# Reading a Helical Interface: A Minibinder Against a Bacteriocin Immunity Protein

The target in this lecture was a bacteriocin immunity protein from Bacillota, a member of a group of proteins that shield bacteria from bacteriocin toxins. The binder was a minibinder of 74 residues.

Target: MTKYYLKMDNIMKNMFVVALNDELQAQSEQDECLEETKALLKKVSEYDLAQKRLQITAGEQRQIRKALNRLRSKYLAAGRYSDGIDKIIIQVAKLNTTRHMFW

Starting design: STAMENIERIQRRLDNMPDDDAERFLEALAAELRRNPEAAKELAGEGMPPPQAELMIDLNLELVRMRKAQRRAQ

This is the structural model for those sequences.
């Protein structure tokens, strides 16, 4: 199972919690991903920033990216700046490319 | 960095407030930042641009409102 280590700060943690909660509100109770989203929300909510890095799977990374894209769409629809969300989407997406490099 | 230390201090203060107090505190911070963008330095330390400080406040407001809504559903 592929695992990534994501450097976390307070803004990122809060953003992930908000985004995952929005995703839960959008999912039906019959959604196959519902339990995975709940588990990831709990994991991120309980993450202690003193540990510096959050360990996530490729599946969890995909869920975070999906949730962040939804949050970005919500901000754009409200006429708000998305720059801070865009920056974090890029950081999460980079986990794929940097883990496959030999240098 | 000083910005990260200030954010952590503000977050701890928010975590120790009743949710109604936290909401009012965050709303007051948002209003202050709109009136005086230089207040971002006091919130997050030097080097944090005002849009990033605004994002921090907005995310915390949403978190507080989530907790209030969850409490009412119990």
């Amino acid at each position: 199972m592929t695992k990534y280590y994501l450097k976390m700060d307070n803004i990122m943690k809060n953003m992930f919690v908000v985004a995952l909660n929005d995703e839960l509100q959008a999912q039906s109770e019959q959604d196959e991903c519902l339990e995975e989203t709940k588990a990831l929300l709990k994991k991120v909510s309980e993450y202690d920033l003193a540990q510096k890095r959050l360990q996530i799977t490729a599946g969890e990374q995909r869920q975070i990216r999906k949730a962040l894209n939804r949050l970005r769409s919500k901000y754009l629809a409200a006429g708000r700046y998305s720059d801070g969300i865009d920056k974090i989407i890029i950081q999460v997406a980079k986990l794929n490319t940097t883990r496959h490099m030999f240098w | 960095s000083t910005a990260m230390e200030n954010i952590e201090r503000i977050q701890r203060r928010l975590d120790n407030m009743p949710d109604d107090d936290a909401e009012r505190f965050l709303e007051a911070l948002a209003a202050e930042l709109r009136r005086n963008p230089e207040a971002a330095k006091e919130l997050a330390g030097e080097g944090m641009p005002p849009p990033q400080a605004e994002l921090m406040i907005d995310l915390n407001l949403e978190l507080v409102r989530m907790r209030k809504a969850q409490r009412r559903a119990q």

Every structure and every binding outcome below was computed; nobody has measured whether any of these proteins bind.

The starting design met the target mainly through two of its helices. On helix 1, the binder's Ile7 rested against the target's Asn10, and Gln11 hydrogen-bonded to Asn14. Helix 4 carried more of the contact. Its Leu55, Leu59, Leu63 and Met66 ran along a largely nonpolar strip of target helix that included Met15, Val17 and Val18. Charged residues worked around them: the binder's Asp58 formed a salt bridge with the target's Arg80, and Glu62 formed one with Lys74. The loop before helix 4 touched Tyr81 through Pro51.

Mutations were then tried in turn, each variant built on the best design so far, called the reference. A variant predicted to bind better became the new reference; otherwise the old one stayed.

## The start of helix 4 and its leucine face

The first variant carried M48E, in the loop before helix 4, and M56F, near the start of that helix. The way I see it, M48E with M56F was a predicted gain for binding, and the pair became the reference. Neither methionine had held a steady contact with the target. Phe56 now lay against Asn10 and Ile11, while Glu48 only grazed Lys87. Leu55 also reached Ile11. A likely reason is that the large aromatic ring offered more nonpolar surface to Ile11, though the two mutations were not tested apart.

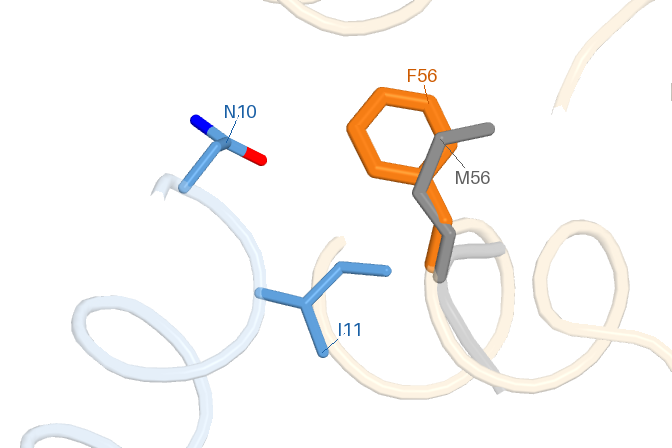
Close-up of M56F, with the old side chain in gray, the new one in orange, and the target's Asn10 and Ile11 in blue. In every panel, a dashed line is a polar contact in that particular model; the description keeps to bonds found in a majority of the models.

The second variant combined Q11F on helix 1 with D58E and L63F on helix 4. There is reason to expect that this trio makes binding to the target much weaker, so the reference stayed. In the reference, Gln11 hydrogen-bonded to Asn10 and Asn14, Asp58 paired with Arg80, and Leu63 sat against Asn14, Val17 and Val18. The model could not place the variant reliably, so its new contacts cannot be read. One plausible factor is that phenylalanine at position 11 cannot form the side-chain hydrogen bonds that glutamine did, but three changes at once hide the cause.

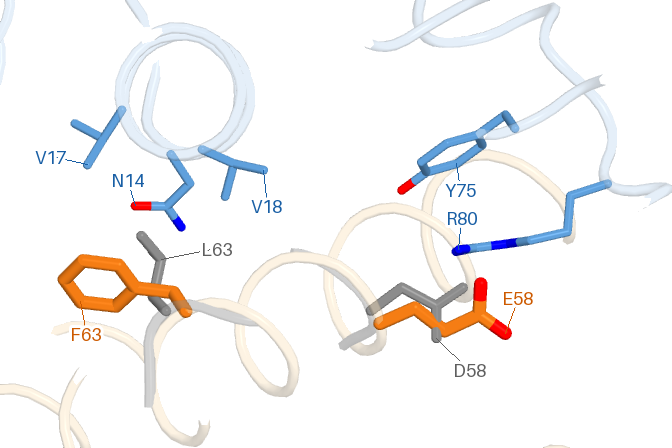
Close-up of L63F and D58E, the variant laid onto the earlier design's pose, with the target's Asn14, Val17, Val18, Tyr75 and Arg80.

Next came L63A, in the middle of the helix 4 contact face, with Q70H further along the same helix. The effect of L63A and Q70H on binding, judged against the reference, was a large predicted reduction, and neither was kept. Leu63 had covered Asn14, Val17 and Val18, whereas Gln70 had made only slight contact with Asn21. Again the variant had no dependable placement. Alanine is much smaller than leucine, so lost nonpolar surface beside the two valines may have mattered.

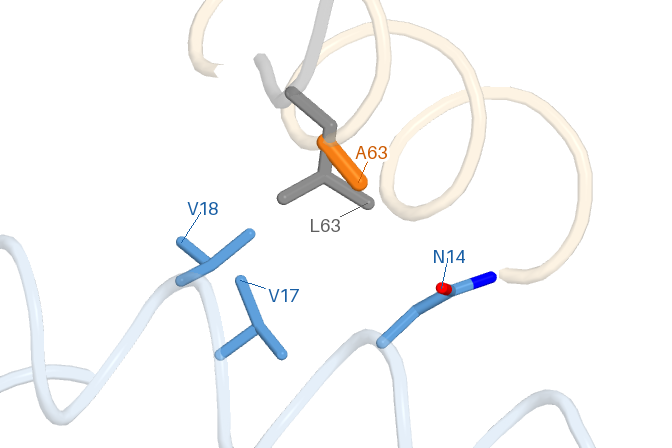
Close-up of L63A, with the target's Asn14, Val17 and Val18.

## The loop before helix 4

The next variant paired P49S in the loop with Q70D on helix 4. P49S and Q70D yielded a binder that, compared to the reference, was predicted to grip the target less firmly, and the reference was unchanged. Pro49 had rested on Asp83; Ser49 held no steady contact. Asp70 also lost the faint touch on Asn21, and the unmutated Gln52 came away from Ile11. Serine is smaller and more polar than proline, which may explain the lost loop contact, though Q70D could have contributed to the result.

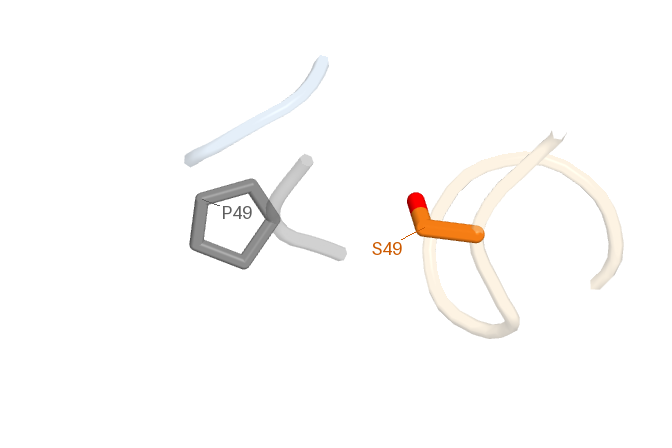
Close-up of P49S, the old binder laid onto the new pose, with no target residue close enough to be drawn.

The following variant joined M4D, near the start of helix 1, to P51G in the loop. M4D and P51G within the binding region of the binder were predicted to favor binding to the target, and both were carried forward. Neither new residue did much directly: Asp4 had no steady contact, and Gly51 just brushed Tyr81. The changes lay nearby. Glu48 now formed a salt bridge with Lys87, and Pro49 reached Gly84 and Lys87. Against that, Leu55 lost Ile11 and Met15, and Met66 lost Val18. The attraction between Glu48 and Lys87 may have helped, but the gain cannot be assigned to either mutation.

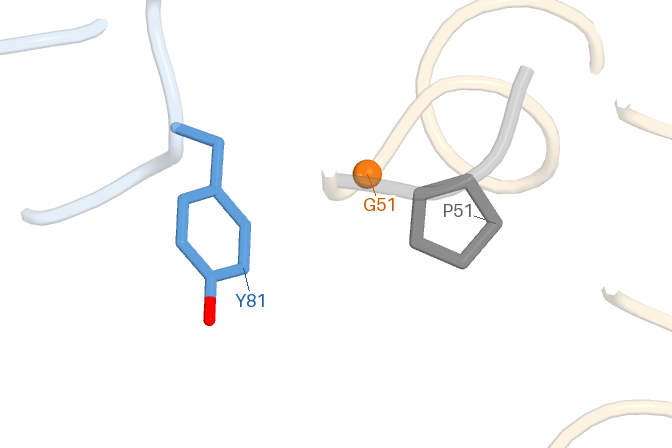
Close-up of P51G, with the target's Tyr81.

The loop was changed again in the next variant, G51D, alongside L55A on helix 4. The way I see it, G51D with L55A was a heavy predicted loss for binding, and the reference stood. Gly51 had made only a light contact with Tyr81, while Leu55 had packed on Tyr75 and Gly84. No trustworthy pose emerged for the variant. Alanine's smaller side chain would leave less nonpolar surface for Tyr75, a possible cause, but the new charge at position 51 was not tested alone.

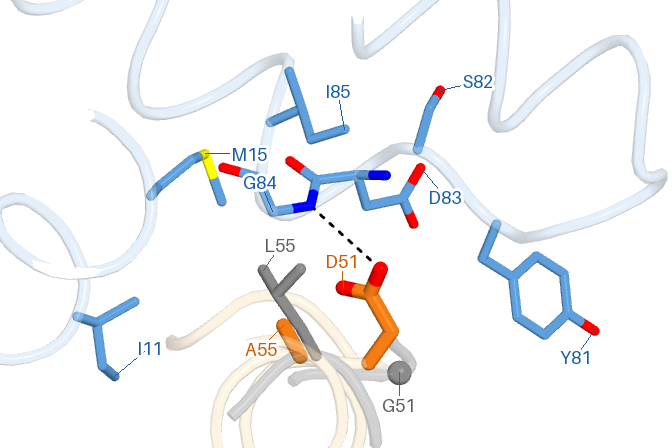
Close-up of G51D and L55A, with the target's Ile11, Met15, Tyr81, Ser82, Asp83, Gly84 and Ile85.

## The middle of helix 4

The next two variants shared a mutation. The first carried N60T and L63H. There is reason to expect that N60T and L63H make binding to the target far weaker, so neither entered the reference. Both new residues hydrogen-bonded to Asn14, where Asn60 had made only slight contact. His63 kept Val17 but lost its packing on Val18. Helix 1 also changed, as Gln11 gave up its hydrogen bond to Asn14. Perhaps a polar ring suited the valines less well than leucine, and the added hydrogen bonds did not make up for it.

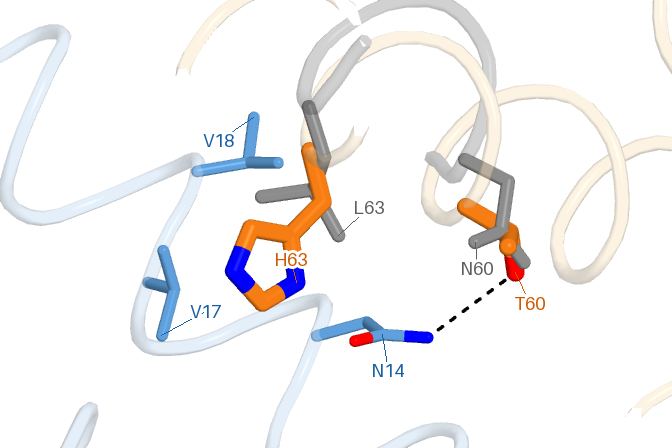
Close-up of L63H and N60T, with the target's Asn14, Val17 and Val18.

The second kept L63H but paired it with N60D. The effect of N60D and L63H on binding, judged against the same reference, was again a large predicted reduction, and nothing was adopted. Asp60 and His63 each hydrogen-bonded to Asn14, and His63 again lost Val18. On helix 1, Ile7 came off Asn10 and Gln11 lost its bond to Asn14. With a different partner at position 60 and a similar result, the shared histidine becomes the likelier suspect. The same inference applies: a more polar side chain fits poorly beside valines.

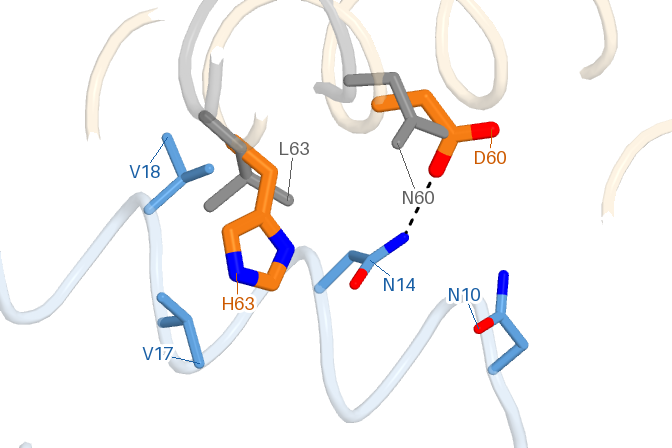
Close-up of L63H and N60D, with the target's Asn10, Asn14, Val17 and Val18.

Position 55 returned in the next variant as L55E, together with N60M. L55E and N60M yielded a binder that, compared to the reference, was predicted to grip the target much less firmly, and the reference was retained. Leu55 had been sitting on Tyr75 and Gly84, and Asn60 had barely met Asn14. The variant's position could not be modelled with confidence. A negative charge is a poor replacement for a nonpolar side chain against Tyr75, which may be part of the reason.

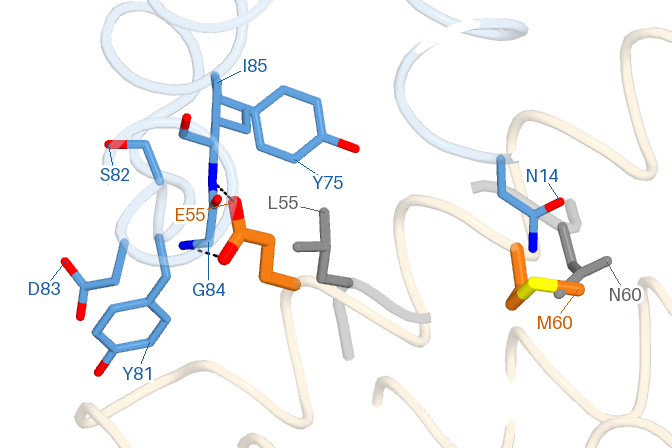
Close-up of L55E and N60M, with the target's Asn14, Tyr75, Tyr81, Ser82, Asp83, Gly84 and Ile85.

Three positions on helix 4 changed in the next variant: E54N, F56A and L59G. These mutations within the binding region of the binder were predicted to disfavor binding to the target strongly, so the reference remained. Glu54 had made no steady contact. Phe56 had packed on Ile11, and Leu59 on Asn14, Met15 and Val18. The model gave no firm placement afterward. Two sizeable nonpolar side chains had been cut down together, so lost nonpolar contact is a reasonable explanation, without saying which loss counted more.

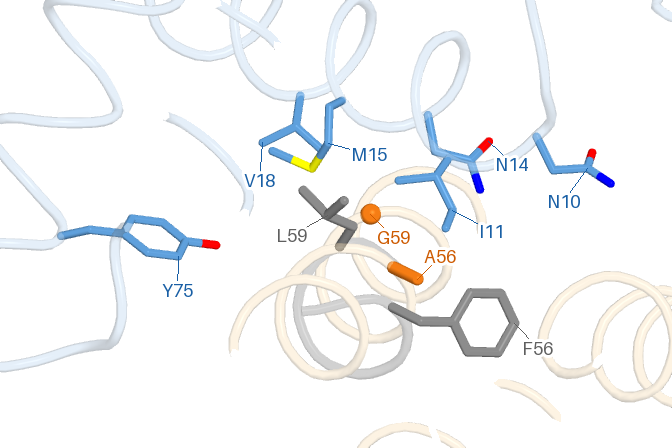
Close-up of L59G and F56A, with the target's Asn10, Ile11, Asn14, Met15, Val18 and Tyr75.

The next variant enlarged one leucine and made another polar, with L59F and L63Q. The way I see it, L59F with L63Q was a severe predicted loss for binding, and the earlier residues stayed. Phe59 held on to Asn14, Met15 and Val18 and added Leu71 and Tyr75. Gln63 hydrogen-bonded to Asn14 and kept Val17, but lost Val18. The binder as a whole also settled into a shifted position. More contacts at position 59 did not rescue the design; the polar glutamine beside the valines may have been one cost.

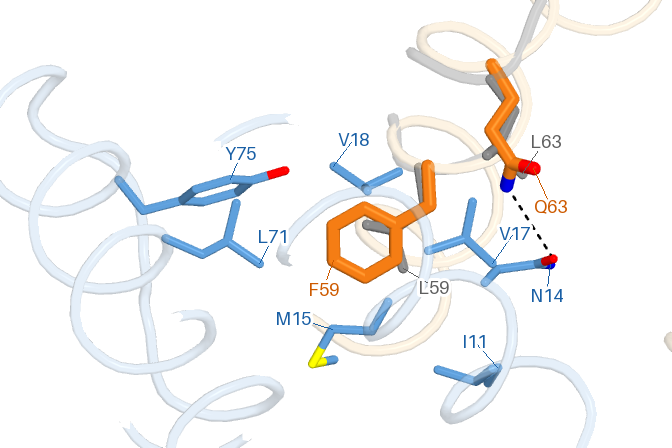
Close-up of L59F and L63Q, with the target's Ile11, Asn14, Met15, Val17, Val18, Leu71 and Tyr75.

Then came L55R with E62D, both on helix 4. There is reason to expect that L55R and E62D make binding to the target much weaker, and neither was carried forward. Leu55 had covered Tyr75 and Gly84. Glu62 had packed on Val18 while lying near the target's Asp22, which has the same charge. The variant could not be docked convincingly in the model. Arginine is long and charged, so it may have fitted badly where leucine had offered a nonpolar surface.

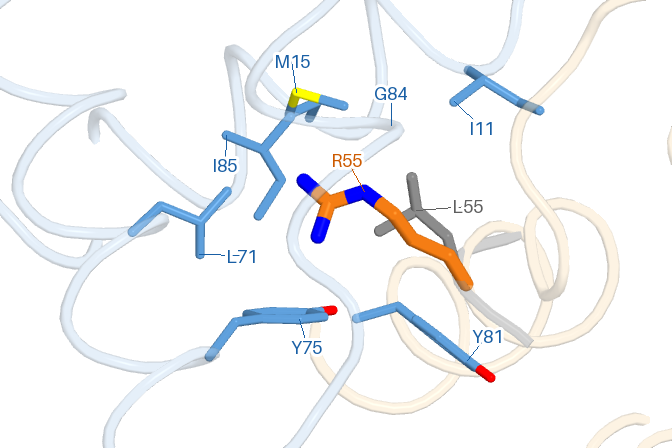
Close-up of L55R, the variant laid onto the earlier design's pose, with the target's Ile11, Met15, Leu71, Tyr75, Tyr81, Gly84 and Ile85.

Gentler replacements followed: L55M and L59I, both still nonpolar. The effect of L55M and L59I on binding, judged against the reference, was a large predicted reduction, and the two leucines were kept. Met55 gained Met15 but lost Tyr75, while Ile59 met the same three residues as before. Gly51's backbone hydrogen-bonded to Asp83, and Asn60 hydrogen-bonded to Asn14. Elsewhere, Ile7 lost Asn10, Pro50 lost Tyr81 and Gln52 lost Ile11. This mixed picture does not clearly account for so large a drop.

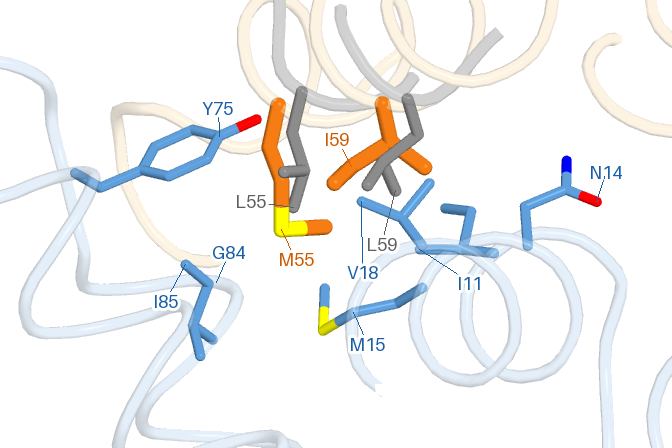
Close-up of L59I and L55M, with the target's Ile11, Asn14, Met15, Val18, Tyr75, Gly84 and Ile85.

The next variant kept L55M and paired it with L63D. L55M and L63D yielded a binder that, compared to the reference, was predicted to grip the target far less firmly, so the reference did not change. Met55 now held Met15, Tyr75 and Gly84, matching and extending the leucine's contacts. Asp63, in contrast, made only marginal contact with Val17 and Val18 and lost Asn14. A charged side chain beside two valines is a plausible source of trouble, although L55M was present too.

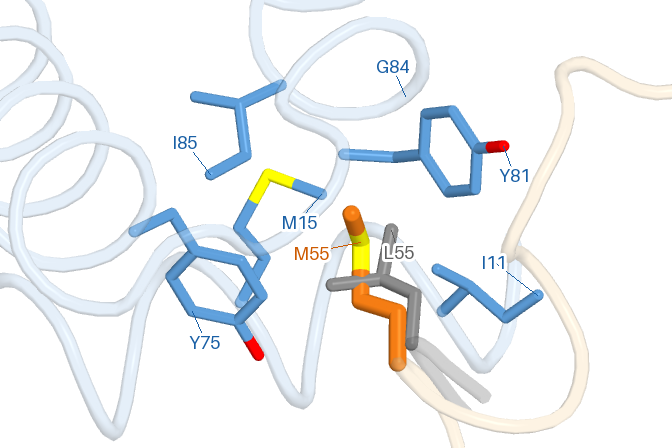
Close-up of L55M, with the target's Ile11, Met15, Tyr75, Tyr81, Gly84 and Ile85.

## Helix 1 and the edges of helix 4

Attention now moved to the edges, with I7A on helix 1 and M66R towards the far end of the helix 4 contact face. I7A and M66R within the binding region of the binder were predicted to disfavor binding to the target, and the reference stayed in place. Ala7 scarcely reached Asn10, which Ile7 had covered. Arg66 still packed on Asn21, as Met66 had. Leu55 regained Ile11 and Met15, but Leu59 lost Asn14 and Gln52 lost Ile11. The contacts moved in both directions and leave the cause open; the added charge at position 66 is one candidate.

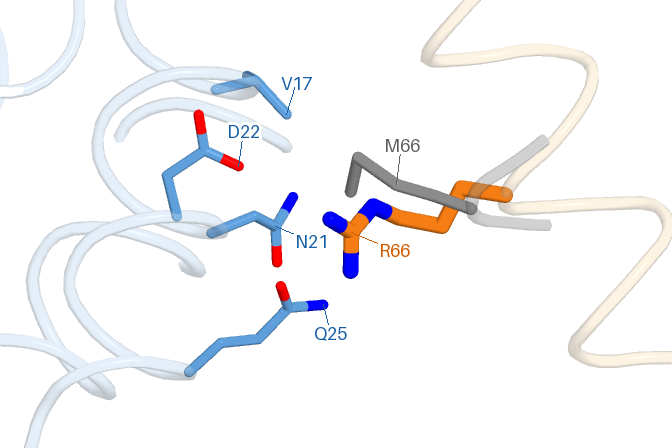
Close-up of M66R, with the target's Val17, Asn21, Asp22 and Gln25.

The next variant tested P49H in the loop and F56M on helix 4. The way I see it, P49H with F56M was a large predicted loss for binding, and both original residues remained. Pro49 had rested on Asp83, Gly84 and Lys87; His49 packed on Tyr81 instead. Met56 kept its contact with Ile11. On helix 1, Ile7 and Gln11 both lost Asn10, and Gln11 lost its hydrogen bond to Asn14. Histidine's larger, more polar side chain may not have suited the proline's place, but the aromatic ring at position 56 had gone as well.

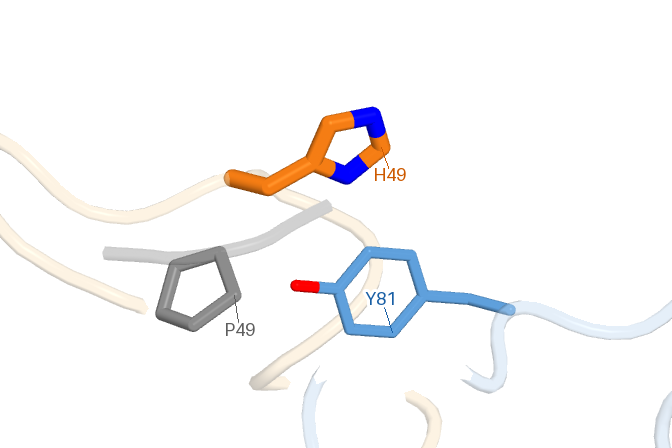
Close-up of P49H, the old binder laid onto the new pose, with the target's Tyr81.

Three mutations came together next: I7N and E8H on helix 1, and Q52M at the start of helix 4. There is reason to expect that I7N, E8H and Q52M make binding to the target stronger, and all three joined the reference. Asn7 and His8 made only light contacts around Asn10 and Ile11. Met52 kept Ile11 and added Gly84. Asp4 now hydrogen-bonded to the backbone of Asn10, despite sitting near the like-charged Asp9, and Leu55 reached Ile11. Leu59 lost Asn14. Nonpolar methionine may suit Ile11 better than glutamine did, but the three changes cannot be separated.

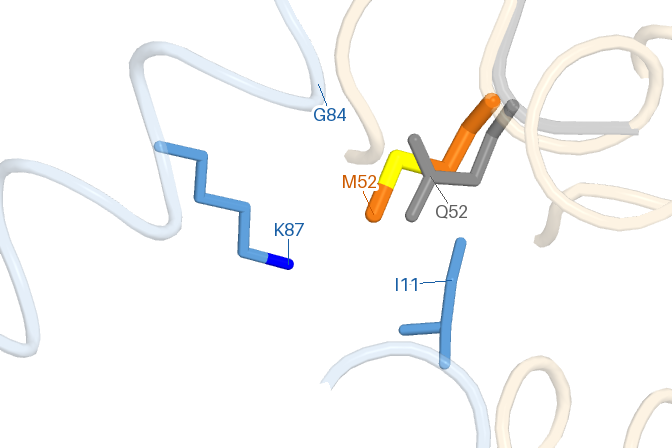
Close-up of Q52M, with the target's Ile11, Gly84 and Lys87.

## The nonpolar face of helix 4 revisited

The next variant altered three contact residues on helix 4: L55A, F56S and L59S. The effect of L55A, F56S and L59S on binding, judged against the new reference, was a large predicted reduction, and none was retained. Leu55 had touched Ile11, Met15, Tyr75, Gly84 and Ile85. Phe56 had covered Asn10 and Ile11, and Leu59 had met Ile11, Met15 and Val18. The model found no reliable arrangement for the variant. Small or polar side chains had replaced three nonpolar ones, so a loss of nonpolar contact is the natural inference.

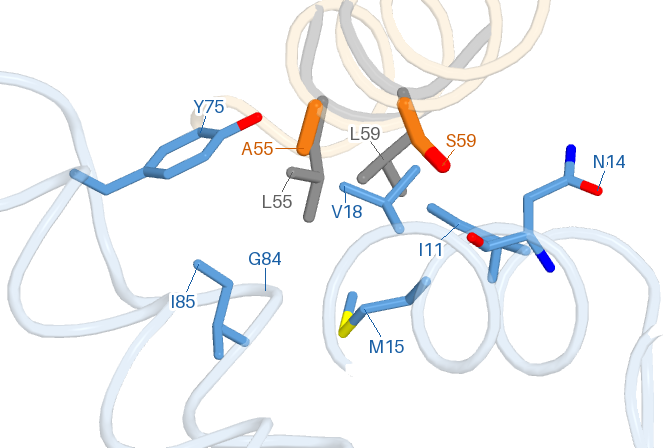
Close-up of L55A and L59S, the variant laid onto the earlier design's pose, with the target's Ile11, Asn14, Met15, Val18, Tyr75, Gly84 and Ile85.

The last variant carried M52I and F56Y near the start of helix 4. M52I and F56Y yielded a binder that, compared to the reference, was predicted to grip the target about as firmly, so the reference was left as it was. Ile52 kept Ile11 but lost Gly84; Tyr56 kept Ile11 but lost Asn10. Asp4 packed on Asn10 and hydrogen-bonded to the backbone of Ile11, while Pro50 lost Tyr81 and Asp83. Both replacements preserved much of the original character, nonpolar at 52 and aromatic at 56, which may be why little changed.

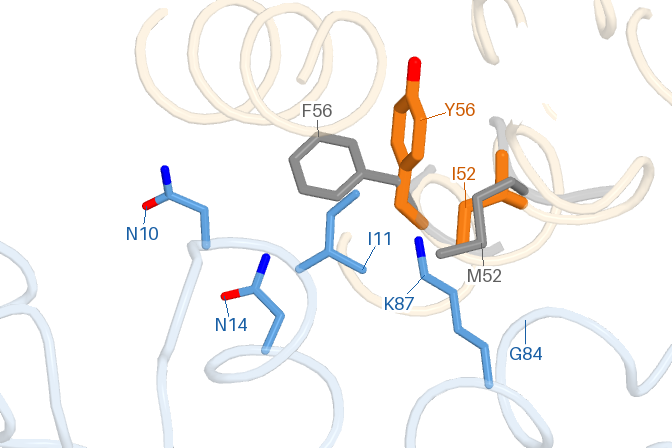
Close-up of M52I and F56Y, with the target's Asn10, Ile11, Asn14, Gly84 and Lys87.

## The finished interface

The best design overall was therefore the variant with I7N, E8H and Q52M, built on the earlier M48E, M56F, M4D and P51G. It was predicted to bind far better than the starting design.

Final design: STADENNHRIQRRLDNMPDDDAERFLEALAAELRRNPEAAKELAGEGEPPGMAELFIDLNLELVRMRKAQRRAQ

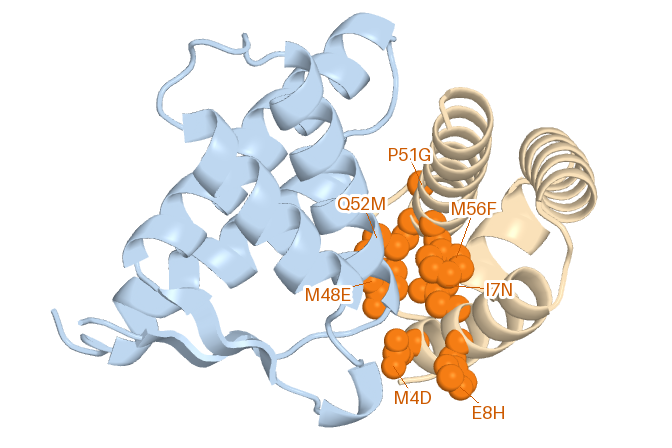
The whole final complex, with the target in pale blue, the binder in pale orange, and the side chains that differ from the start as orange spheres.

## What this target wants from a binder

The predictions favor a continuous nonpolar face on helix 4. Leu55, Leu59 and Leu63 carried its center, against the target's Ile11, Met15, Val17, Val18 and Tyr75. Every variant that replaced one of them fell far behind, whether the newcomer was small, polar, charged or, at 55 and 59, another nonpolar residue. All of those variants held other mutations too, so no single leucine has been proved essential. Still, the pattern advises keeping leucine at all three positions, and it is most suggestive at 63, where L63H fared badly with two different partners.

At position 56, the predictions favor an aromatic side chain against Ile11. Phenylalanine arrived with a gain, and tyrosine came with no real change, while alanine, serine and methionine all appeared in much weaker variants. Position 52 seems to want a nonpolar residue: methionine came with a gain, and isoleucine held level.

Around this core, polar and charged groups have narrower jobs. Glu48 can pair with Lys87, Asp58 with Arg80, and Gln11 can hydrogen-bond to Asn10 and Asn14. These are sensible to keep, though none was tested by itself. Asp4 can hydrogen-bond to the backbone of Asn10, but it also sits near Asp9, so its net value is uncertain. In the loop, Pro49 looks worth keeping, since both serine and histidine there accompanied losses. Glycine at 51 came with a gain.

The edges appear more tolerant. Position 7 gave up most of its contact in one variant that lost and in another that gained, so a large nonpolar residue there does not seem to be required. What the predictions advise against most is placing charge or polarity, or leaving a gap, along the leucine face. They also warn that an extra hydrogen bond to Asn14 did not make up for the changes that came with it.